Side-chain replacements in a minibinder against a DUF1232 domain-containing protein

The target is a DUF1232 domain-containing protein from a Synergistaceae bacterium.

Target sequence: MPDLDETQQKKLEKKFQVDMKKVSKSDVEKVLEKAEPVLKKLRSSTVEKVMVMAKQATLVFEMLKSWWKGEIDLPWKTVAAMTVSLLYLASPIDLLPDFFPLAGYFDDVFIVAVALELVQDELREFAEKKGLDLKEYGL

Starting binder sequence: DEQEALLIELFAILFEFFMLLLRDSNAPSFLRRLDRIAREASRVFKRALKAFKDKEMRRGIRRAERRFNRSARRARRNYLRRQAQ

Computed backbone of the complex, before any changes:
Amino acid sequence: MPDLDETQQKKLEKKFQVDMKKVSKSDVEKVLEKAEPVLKKLRSSTVEKVMVMAKQATLVFEMLKSWWKGEIDLPWKTVAAMTVSLLYLASPIDLLPDFFPLAGYFDDVFIVAVALELVQDELREFAEKKGLDLKEYGL
Amino acid sequence: DEQEALLIELFAILFEFFMLLLRDSNAPSFLRRLDRIAREASRVFKRALKAFKDKEMRRGIRRAERRFNRSARRARRNYLRRQAQ
Repeated sequence: MPDLDETQQKKLEKKFQVDMKKVSKSDVEKVLEKAEPVLKKLRSSTVEKVMVMAKQATLVFEMLKSWWKGEIDLPWKTVAAMTVSLLYLASPIDLLPDFFPLAGYFDDVFIVAVALELVQDELREFAEKKGLDLKEYGL
Repeated sequence: DEQEALLIELFAILFEFFMLLLRDSNAPSFLRRLDRIAREASRVFKRALKAFKDKEMRRGIRRAERRFNRSARRARRNYLRRQAQ
């Protein structure tokens, strides 16, 4: 049961579904190029919550990059969700300090969370293969 | 830059809030974790409003704060209803 305003949540869930369907291979390439400087910025934080978020986002980036290189296989739905998560993470943070905390800020974070929840099993599996501590990564 | 760091911290707190709602909506610790997140969010919103002078930026921060507070209250109410069933 959604704990958010039901109308707003349905609107955001529709937006997520639309964005998932629009993802193309060229969008994956673009997000891999644009996300790296944002992730570097997040990893420089000393705030624990930011560091944990940065670790998950970096893991998504590494998985997507590995898929792009042909090193691993992933379902297209997983690739699309990972792309959407990085796109919505990178867009508002990339615009700092010019970021406008308008009505979209709250919504952008929700979309990142939904996208990351969709791929949690794949993230855990990838992290386990790399010998990473799941607890440290918030998995 | 303090302003940038505060916006990033706010992003991370909202992310934690949504992950709580999506993953652990029925966890015994739900109310404790929700209360902690709400306190941290309140602290960061206060710091952000002090750090930003731009009128448009301040309006956006206040809007995000109101949306978070409404969402947190709804989440609490819904949890209590689920526990009463």

All structures and effects described here are predictions from a structural model and have not been verified by measurement.

Design 1. R74T replaces an arginine in the binder's third helix that lies against target Asp3, Leu4 and Asp5. The resulting complex is likely no different in strength from that of the parent, here the starting binder, which is retained. Threonine reaches only Asp3, suggesting that the longer reach of arginine adds little.

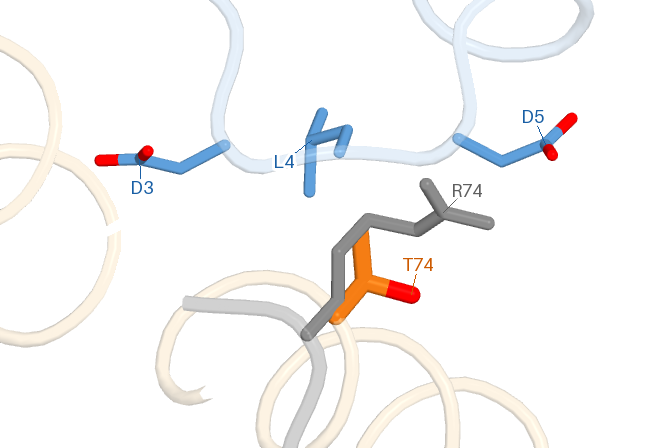
R74T beside target Asp3, Leu4 and Asp5, with the old side chain gray, the new one orange and target residues blue. The close-ups each come from a single predicted structure, whose polar contacts are dashed; some don't hold up in repeat predictions, and the text doesn't count them.

Design 2. In I8A/F17Y/R63G, binder Ile8 initially contacts target Lys41, Leu42 and Val50, Phe17 grazes target Leu4, and Arg63 rests on target Ala103. The modelled complex appears as stable as the parent's, and the replacements are not kept. Ala8 retains only Val50, Tyr17 brushes target Phe106, and Gly63 has no lasting contact. Binder Phe68 gains contact with Phe106, which may offset the lost packing.

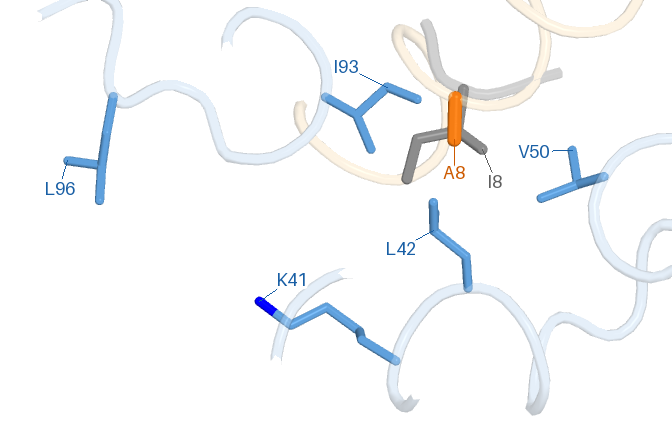
I8A with target Lys41, Leu42, Val50, Ile93 and Leu96.

Design 3. E40D shortens an acidic residue in the binder's second helix that forms a salt bridge with target Lys49. Relative to the parent, it is predicted to make a better binder, and this design becomes the parent. Asp40 keeps the bridge and also packs against the lysine, while binder Leu21 gains contact with target Met1. The shorter, less flexible side chain may hold the charge pair more snugly.

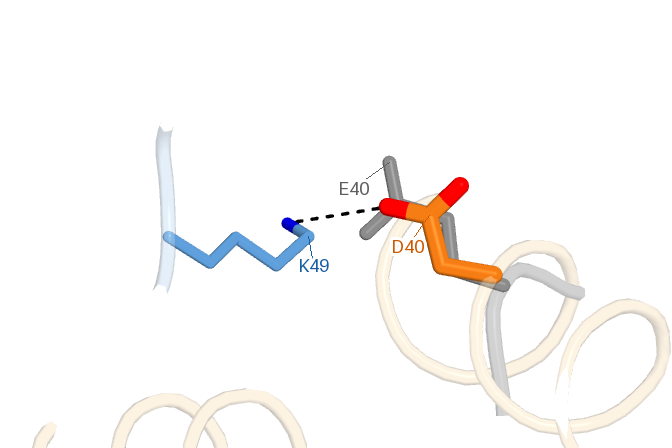
E40D with target Lys49.

Design 4. R82Y alters a residue near the end of the binder's third helix that only skims target Pro2 and Asp3. The complex is likely much looser than with the parent, which stays. Tyr82 makes no sustained contact, binder Leu21 loses target Met1 and Asp3, and binder Phe18 loses target Ala113. Positive charge may help position the target's acidic N-terminal segment, although so faint an original contact hardly explains the size of the effect.

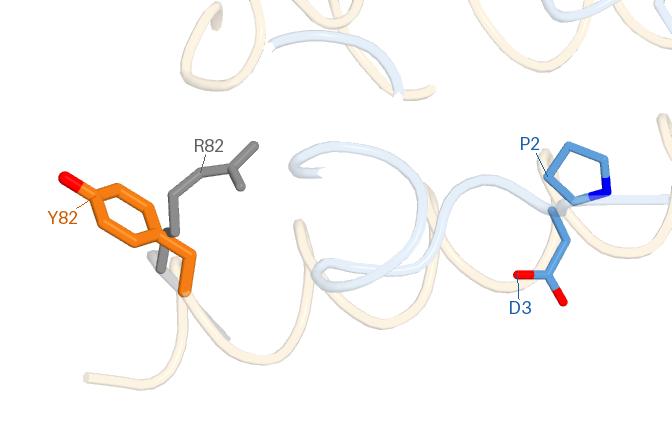
R82Y with target Pro2 and Asp3.

Design 5. In I13T/I61L/S71A, binder Ile13 starts against target Lys49, Ile61 has no regular partner, and Ser71 lies marginally against target Asp3, Leu4 and Phe106. The predicted complex appears less stable than the parent's and is set aside. Thr13 hydrogen-bonds to Lys49, while contacts at the other replaced positions are unchanged. Some packing along the first helix disappears, including that of binder Glu16 on Lys49, but no single replacement can be blamed.

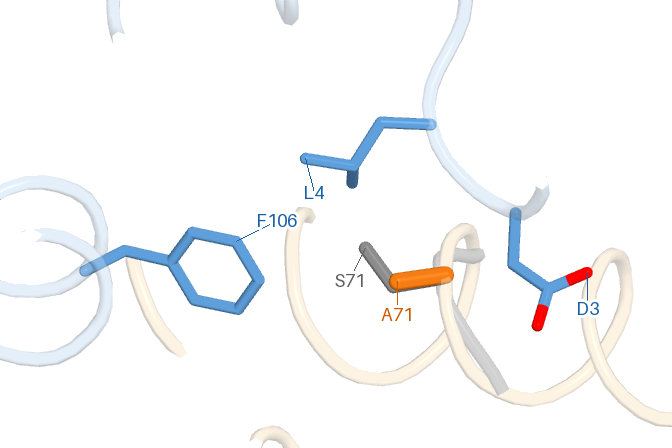
S71A with target Asp3, Leu4 and Phe106.

Design 6. F15Y/R67Q/S71A combines the same Ser71 replacement with changes to binder Phe15, which sits among target Met53, Val112, Ala113 and Leu116, and Arg67, which contacts target Gln8, Phe106 and Asp107. The modelled binder is equivalent to the parent and is not adopted. Tyr15 preserves the ring's packing and adds a hydrogen bond to target Gln56. Gln67 keeps Phe106 but gives up the Gln8 hydrogen bond and Asp107 salt bridge. These changes may cancel, or each may matter little.

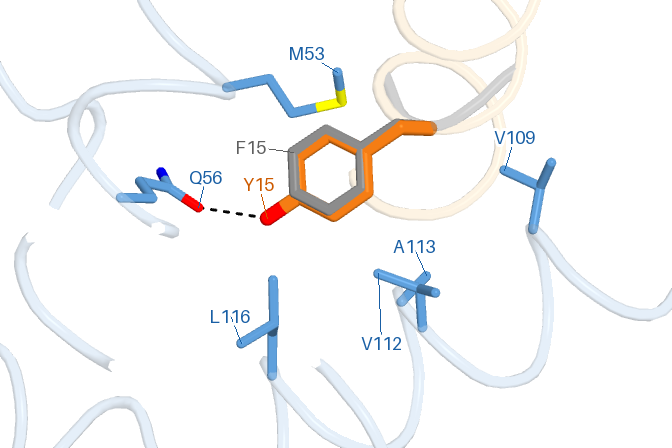
F15Y with target Met53, Gln56, Val112, Ala113 and Leu116.

Design 7. Q3M/F15Y/L22I alters binder Gln3, which has no stable contact, Phe15 in its hydrophobic pocket, and Leu22, which touches target Met1, Ala113, Val114 and Glu117. The complex is likely looser than with the parent, so the design is dropped. Met3 remains unengaged, Tyr15 again bonds to target Gln56, and Ile22 loses Val114. Since Tyr15 was tolerated in design 6, suspicion falls on isoleucine, whose branching near the backbone may fit poorly, but it is not tested alone.

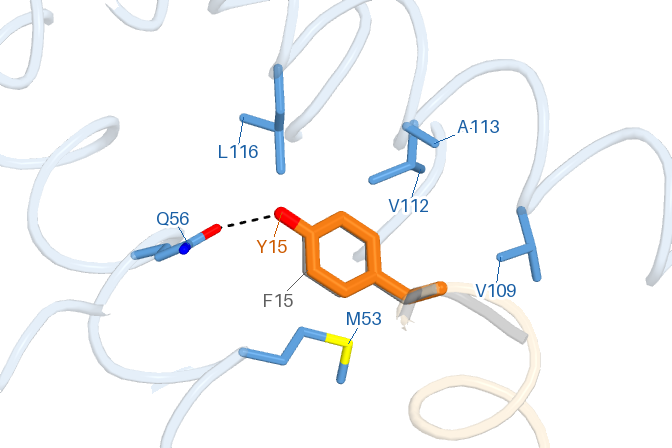
F15Y among target Met53, Gln56, Val109, Val112, Ala113 and Leu116.

Design 8. D35E/A48L/A51R changes residues of the binder's second helix that have no persistent contact with the target. The computed complex appears as stable as the parent's, and the parent is unchanged. The new side chains also stay clear of the target, which probably explains the tolerance, although some packing by binder Phe18, Leu21 and Leu22 lapses.

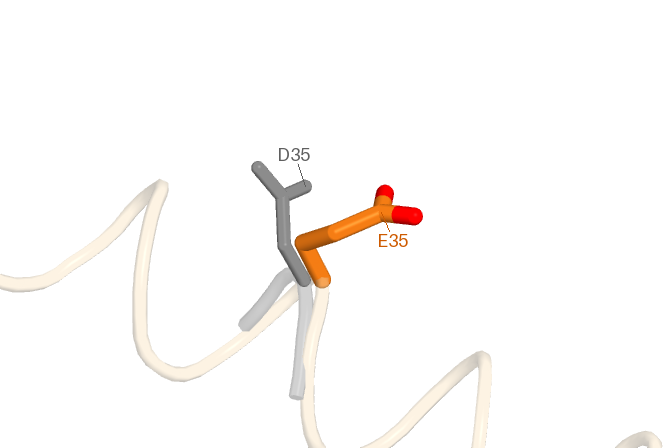
D35E, with no target residue close enough to be drawn.

Design 9. M57Q/I61L/R67Q lies in the binder's third helix, where Met57 touches target Phe100, Ile61 is unengaged, and Arg67 contacts target Gln8, Phe106 and Asp107. Together the replacements are predicted to improve binding, and all are carried into a new parent. Gln57 packs against target Phe99 and Leu102 and hydrogen-bonds to the Phe100 backbone. Leu61 also meets Leu102, while Gln67 keeps Phe106 and hydrogen-bonds to Asp107. Fuller engagement of the target loop around Phe100 plausibly explains the gain, though the individual contributions are unresolved.

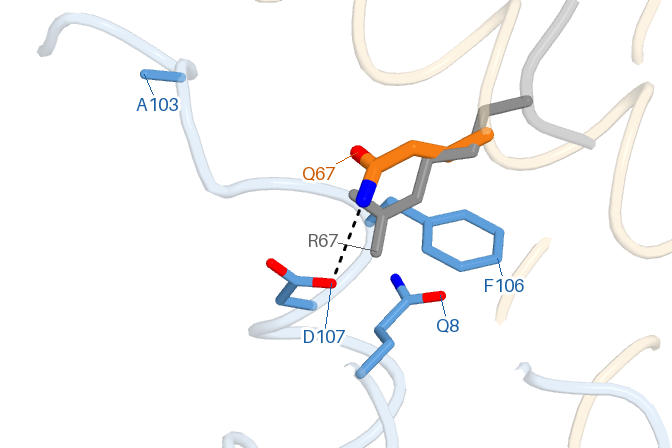
R67Q with target Gln8, Ala103, Phe106 and Asp107.

Design 10. I13T alone replaces the binder isoleucine lying against target Lys49. The complex is likely no tighter or looser than with the parent, which is kept. Thr13 exchanges packing for a hydrogen bond to the same lysine. The trade may be even because lysine offers both an aliphatic stem and a polar tip.

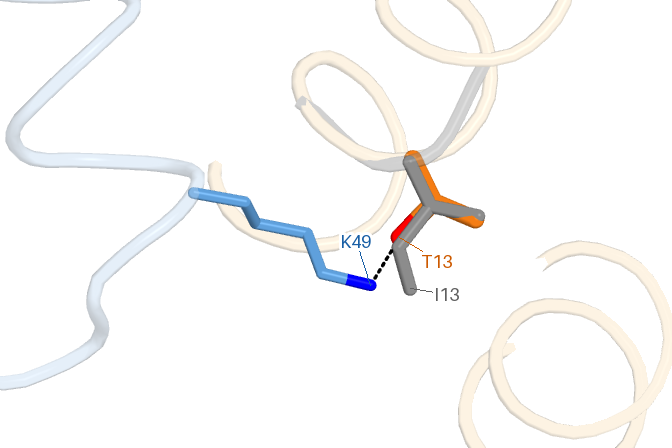
I13T with target Lys49.

Design 11. E9R reverses the charge of a first-helix binder residue that rests on target Val47. The modelled complex appears less stable than the parent's, and Glu9 stays. Arg9 still touches Val47, so direct contacts do not explain the decline. A positive charge may be unwelcome near a stretch of target that includes Lys49.

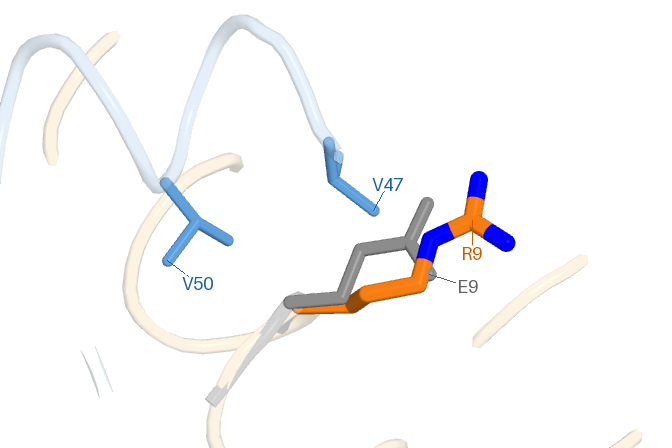
E9R with target Val47 and Val50.

Design 12. A75N enlarges a third-helix binder residue in contact with target Asp3. The predicted result is a binder equivalent to the parent, and it is not taken forward. Asn75 retains the contact and adds a hydrogen bond to the Asp3 backbone, while binder Leu21 loses its contact with Asp3. A bond at this edge may do little more than replace one made with water.

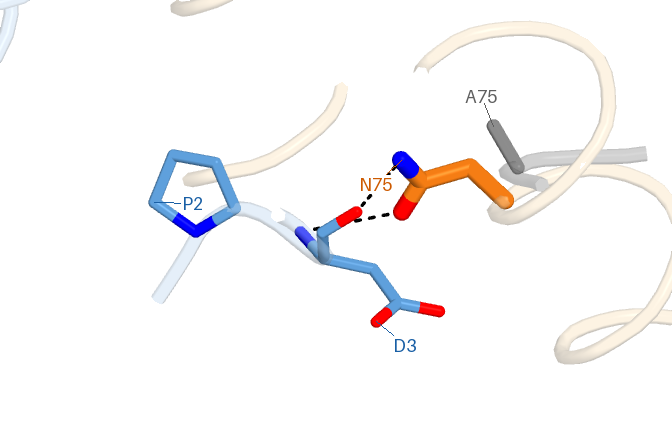
A75N with target Pro2 and Asp3.

Design 13. F15V removes the binder ring that sits among target Met53, Val112, Ala113 and Leu116. The complex is likely far looser than with the parent, and the replacement is rejected. Val15 reaches none of these residues and touches only target Val109, while binder Leu7 loses its packing on target Leu102 and Tyr105. Valine is probably too small to fill the pocket, allowing the first helix to shift.

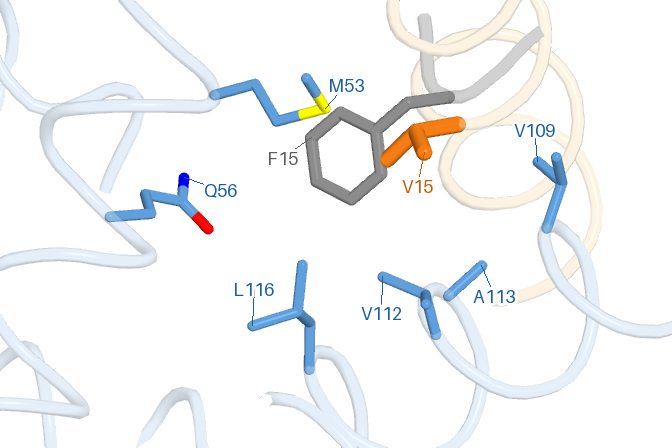
F15V with target Met53, Val109, Val112, Ala113 and Leu116.

Design 14. E9M/F15I/R36M alters binder Glu9, which rests on target Val47, the pocket residue Phe15, and Arg36, which has no steady partner in this parent. The computed complex appears much less stable, and the parent stands. Met9 keeps Val47 and Met36 is unengaged. Ile15 touches target Met53, Val109 and Val112 but misses Ala113 and Leu116. The resemblance to design 13 points to an underfilled pocket, although the other replacements may contribute.

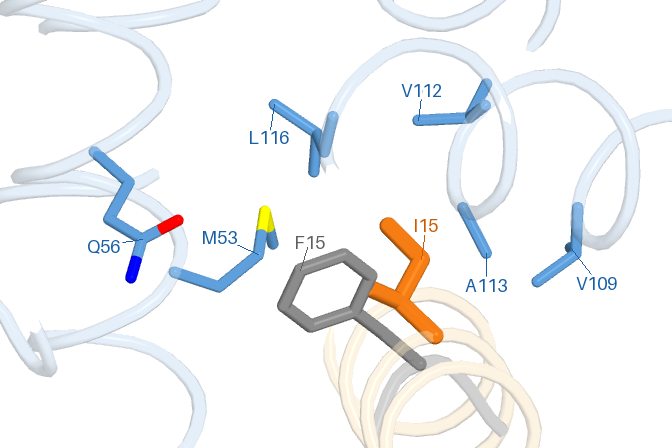
F15I with target Met53, Val109, Val112, Ala113 and Leu116.

Design 15. In L7A/G60L/F68Y, binder Leu7 begins among target Pro92, Leu96, Leu102 and Tyr105, with a backbone hydrogen bond to Tyr105. Binder Gly60 grazes target Leu102 and Ala103, and Phe68 touches target Phe106. The design is predicted to be a far poorer binder than the parent and is discarded. Ala7 scarcely reaches Tyr105, Leu60 meets target Pro101, and Tyr68 keeps Phe106. Loss of the leucine's hydrophobic packing is the likeliest cause, though crowding of the target loop by Leu60 is also possible.

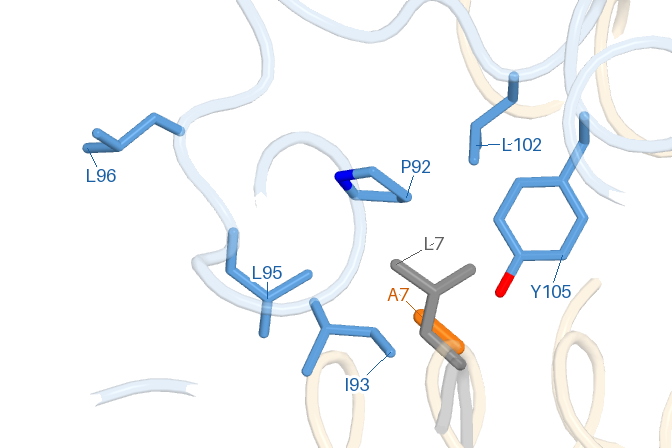
L7A with target Pro92, Leu96, Leu102 and Tyr105.

Design 16. F11Y/F18Y/A75G alters binder Phe11, set against target Met53, Leu89, Tyr105, Val109 and Val112; Phe18, against target Phe106, Val109, Phe110 and Ala113; and Ala75, against target Asp3. The complex is likely looser than with the parent, which is retained. Tyr11 hydrogen-bonds to the backbone of target Tyr88 and gains Pro92 and Ile93, but loses Val112. Tyr18 trades Ala113 for target Leu4, and Gly75 loses contact. Hydroxyl groups may suit these nonpolar sites poorly, and glycine may weaken the third helix.

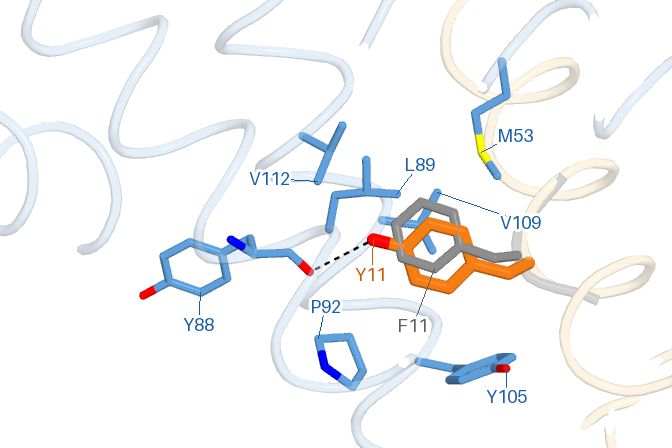
F11Y with target Met53, Tyr88, Leu89, Pro92, Tyr105, Val109 and Val112.

Design 17. In E4Q/R63A/Q67R, binder Glu4 initially forms a salt bridge with target Lys41 and touches Ile93, Arg63 skims target Ala103, and Gln67 contacts target Phe106 and Asp107. The modelled complex appears as stable as the parent's, and nothing is carried forward. Gln4 gives up the bridge but hydrogen-bonds to the Ile93 backbone and reaches target Leu96. Ala63 is unengaged, and Arg67 restores the Asp107 salt bridge. With design 6, this hints that the gain in design 9 owes more to positions 57 and 61 than to 67.

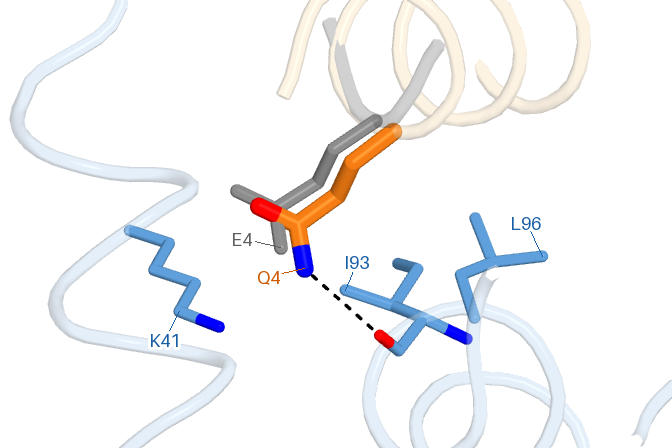
E4Q with target Lys41, Ile93 and Leu96.

Design 18. L7D/F15A/F18Y alters binder residues along the first helix: Leu7 near target Leu96 and Tyr105, Phe15 near target Met53 and Leu116, and Phe18 near target Phe106 and Phe110. Predicted binding is much poorer than the parent's, and the design is abandoned. No reliable bound arrangement emerges, so new contacts cannot be assigned. Placing a charge in one hydrophobic site while emptying another probably disrupts the interface, consistent with designs 13 to 15.

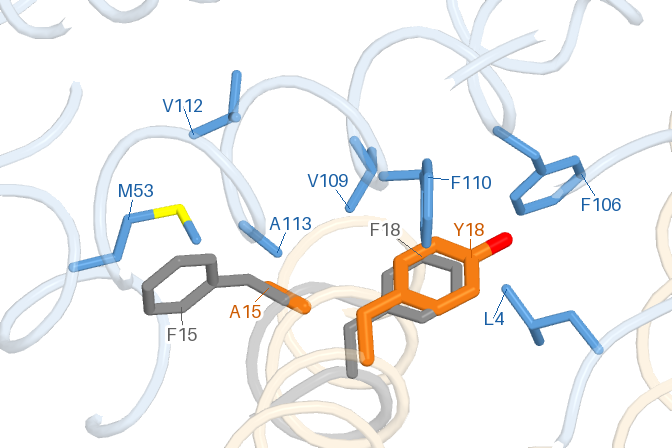
F18Y and F15A with target Leu4, Met53, Phe106, Val109, Phe110, Val112 and Ala113.

Design 19. R23L replaces a first-helix binder arginine that forms a salt bridge with target Glu117 and hydrogen-bonds to Gln120 and the Gly138 backbone, despite lying near the like charge of target Arg124. The complex is likely far looser than with the parent, which again stays. The model cannot place this binder with confidence. Leucine can make none of these polar bonds, suggesting that they secure this end of the helix.

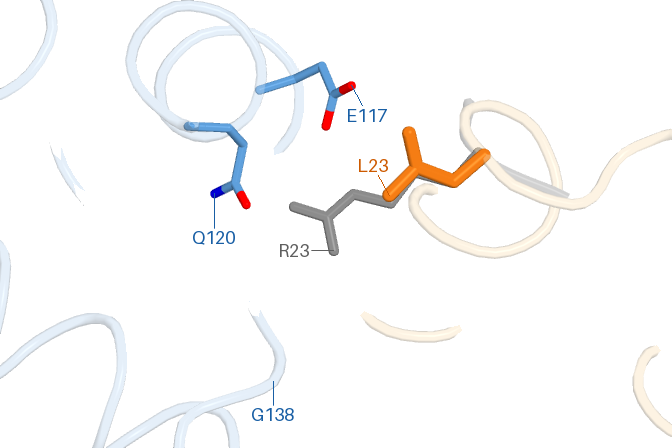
R23L, laid onto the parent's pose, with target Glu117, Gln120 and Gly138.

The best binder overall is design 9, which carries E40D/M57Q/I61L/R67Q. It has a confidently modelled interface and is predicted to bind far better than the starting sequence.

Final binder sequence: DEQEALLIELFAILFEFFMLLLRDSNAPSFLRRLDRIARDASRVFKRALKAFKDKEQRRGLRRAERQFNRSARRARRNYLRRQAQ

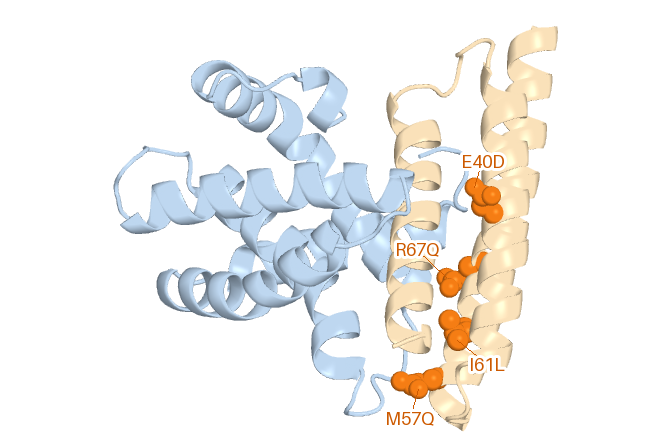
The final complex, with the target pale blue, the binder pale orange and side chains that differ from the start as orange spheres.

For this target, the predictions favor a first helix with large nonpolar side chains and a polar anchor. Binder position 15 needs an aromatic ring to span target Met53, Val112, Ala113 and Leu116: phenylalanine serves and tyrosine seems tolerated, whereas every design with a smaller residue fares much worse. Arg23 should remain to engage target Glu117, Gln120 and Gly138. Combined replacements also support leucine at binder positions 7 and 22 and phenylalanine at 11 and 18, though less directly.

Around this core, the model prefers binder Asp40 opposite target Lys49, and Gln57 with Leu61 against the target loop from Phe99 to Leu102. Binder position 67 appears to accept glutamine or arginine beside target Asp107, and positions 13, 74 and 75 tolerate the polar replacements tried. The predictions argue against shrinking or charging the hydrophobic anchors, placing arginine at binder position 9, or exchanging binder Arg82 for tyrosine. An added hydrogen bond does not by itself improve predicted binding.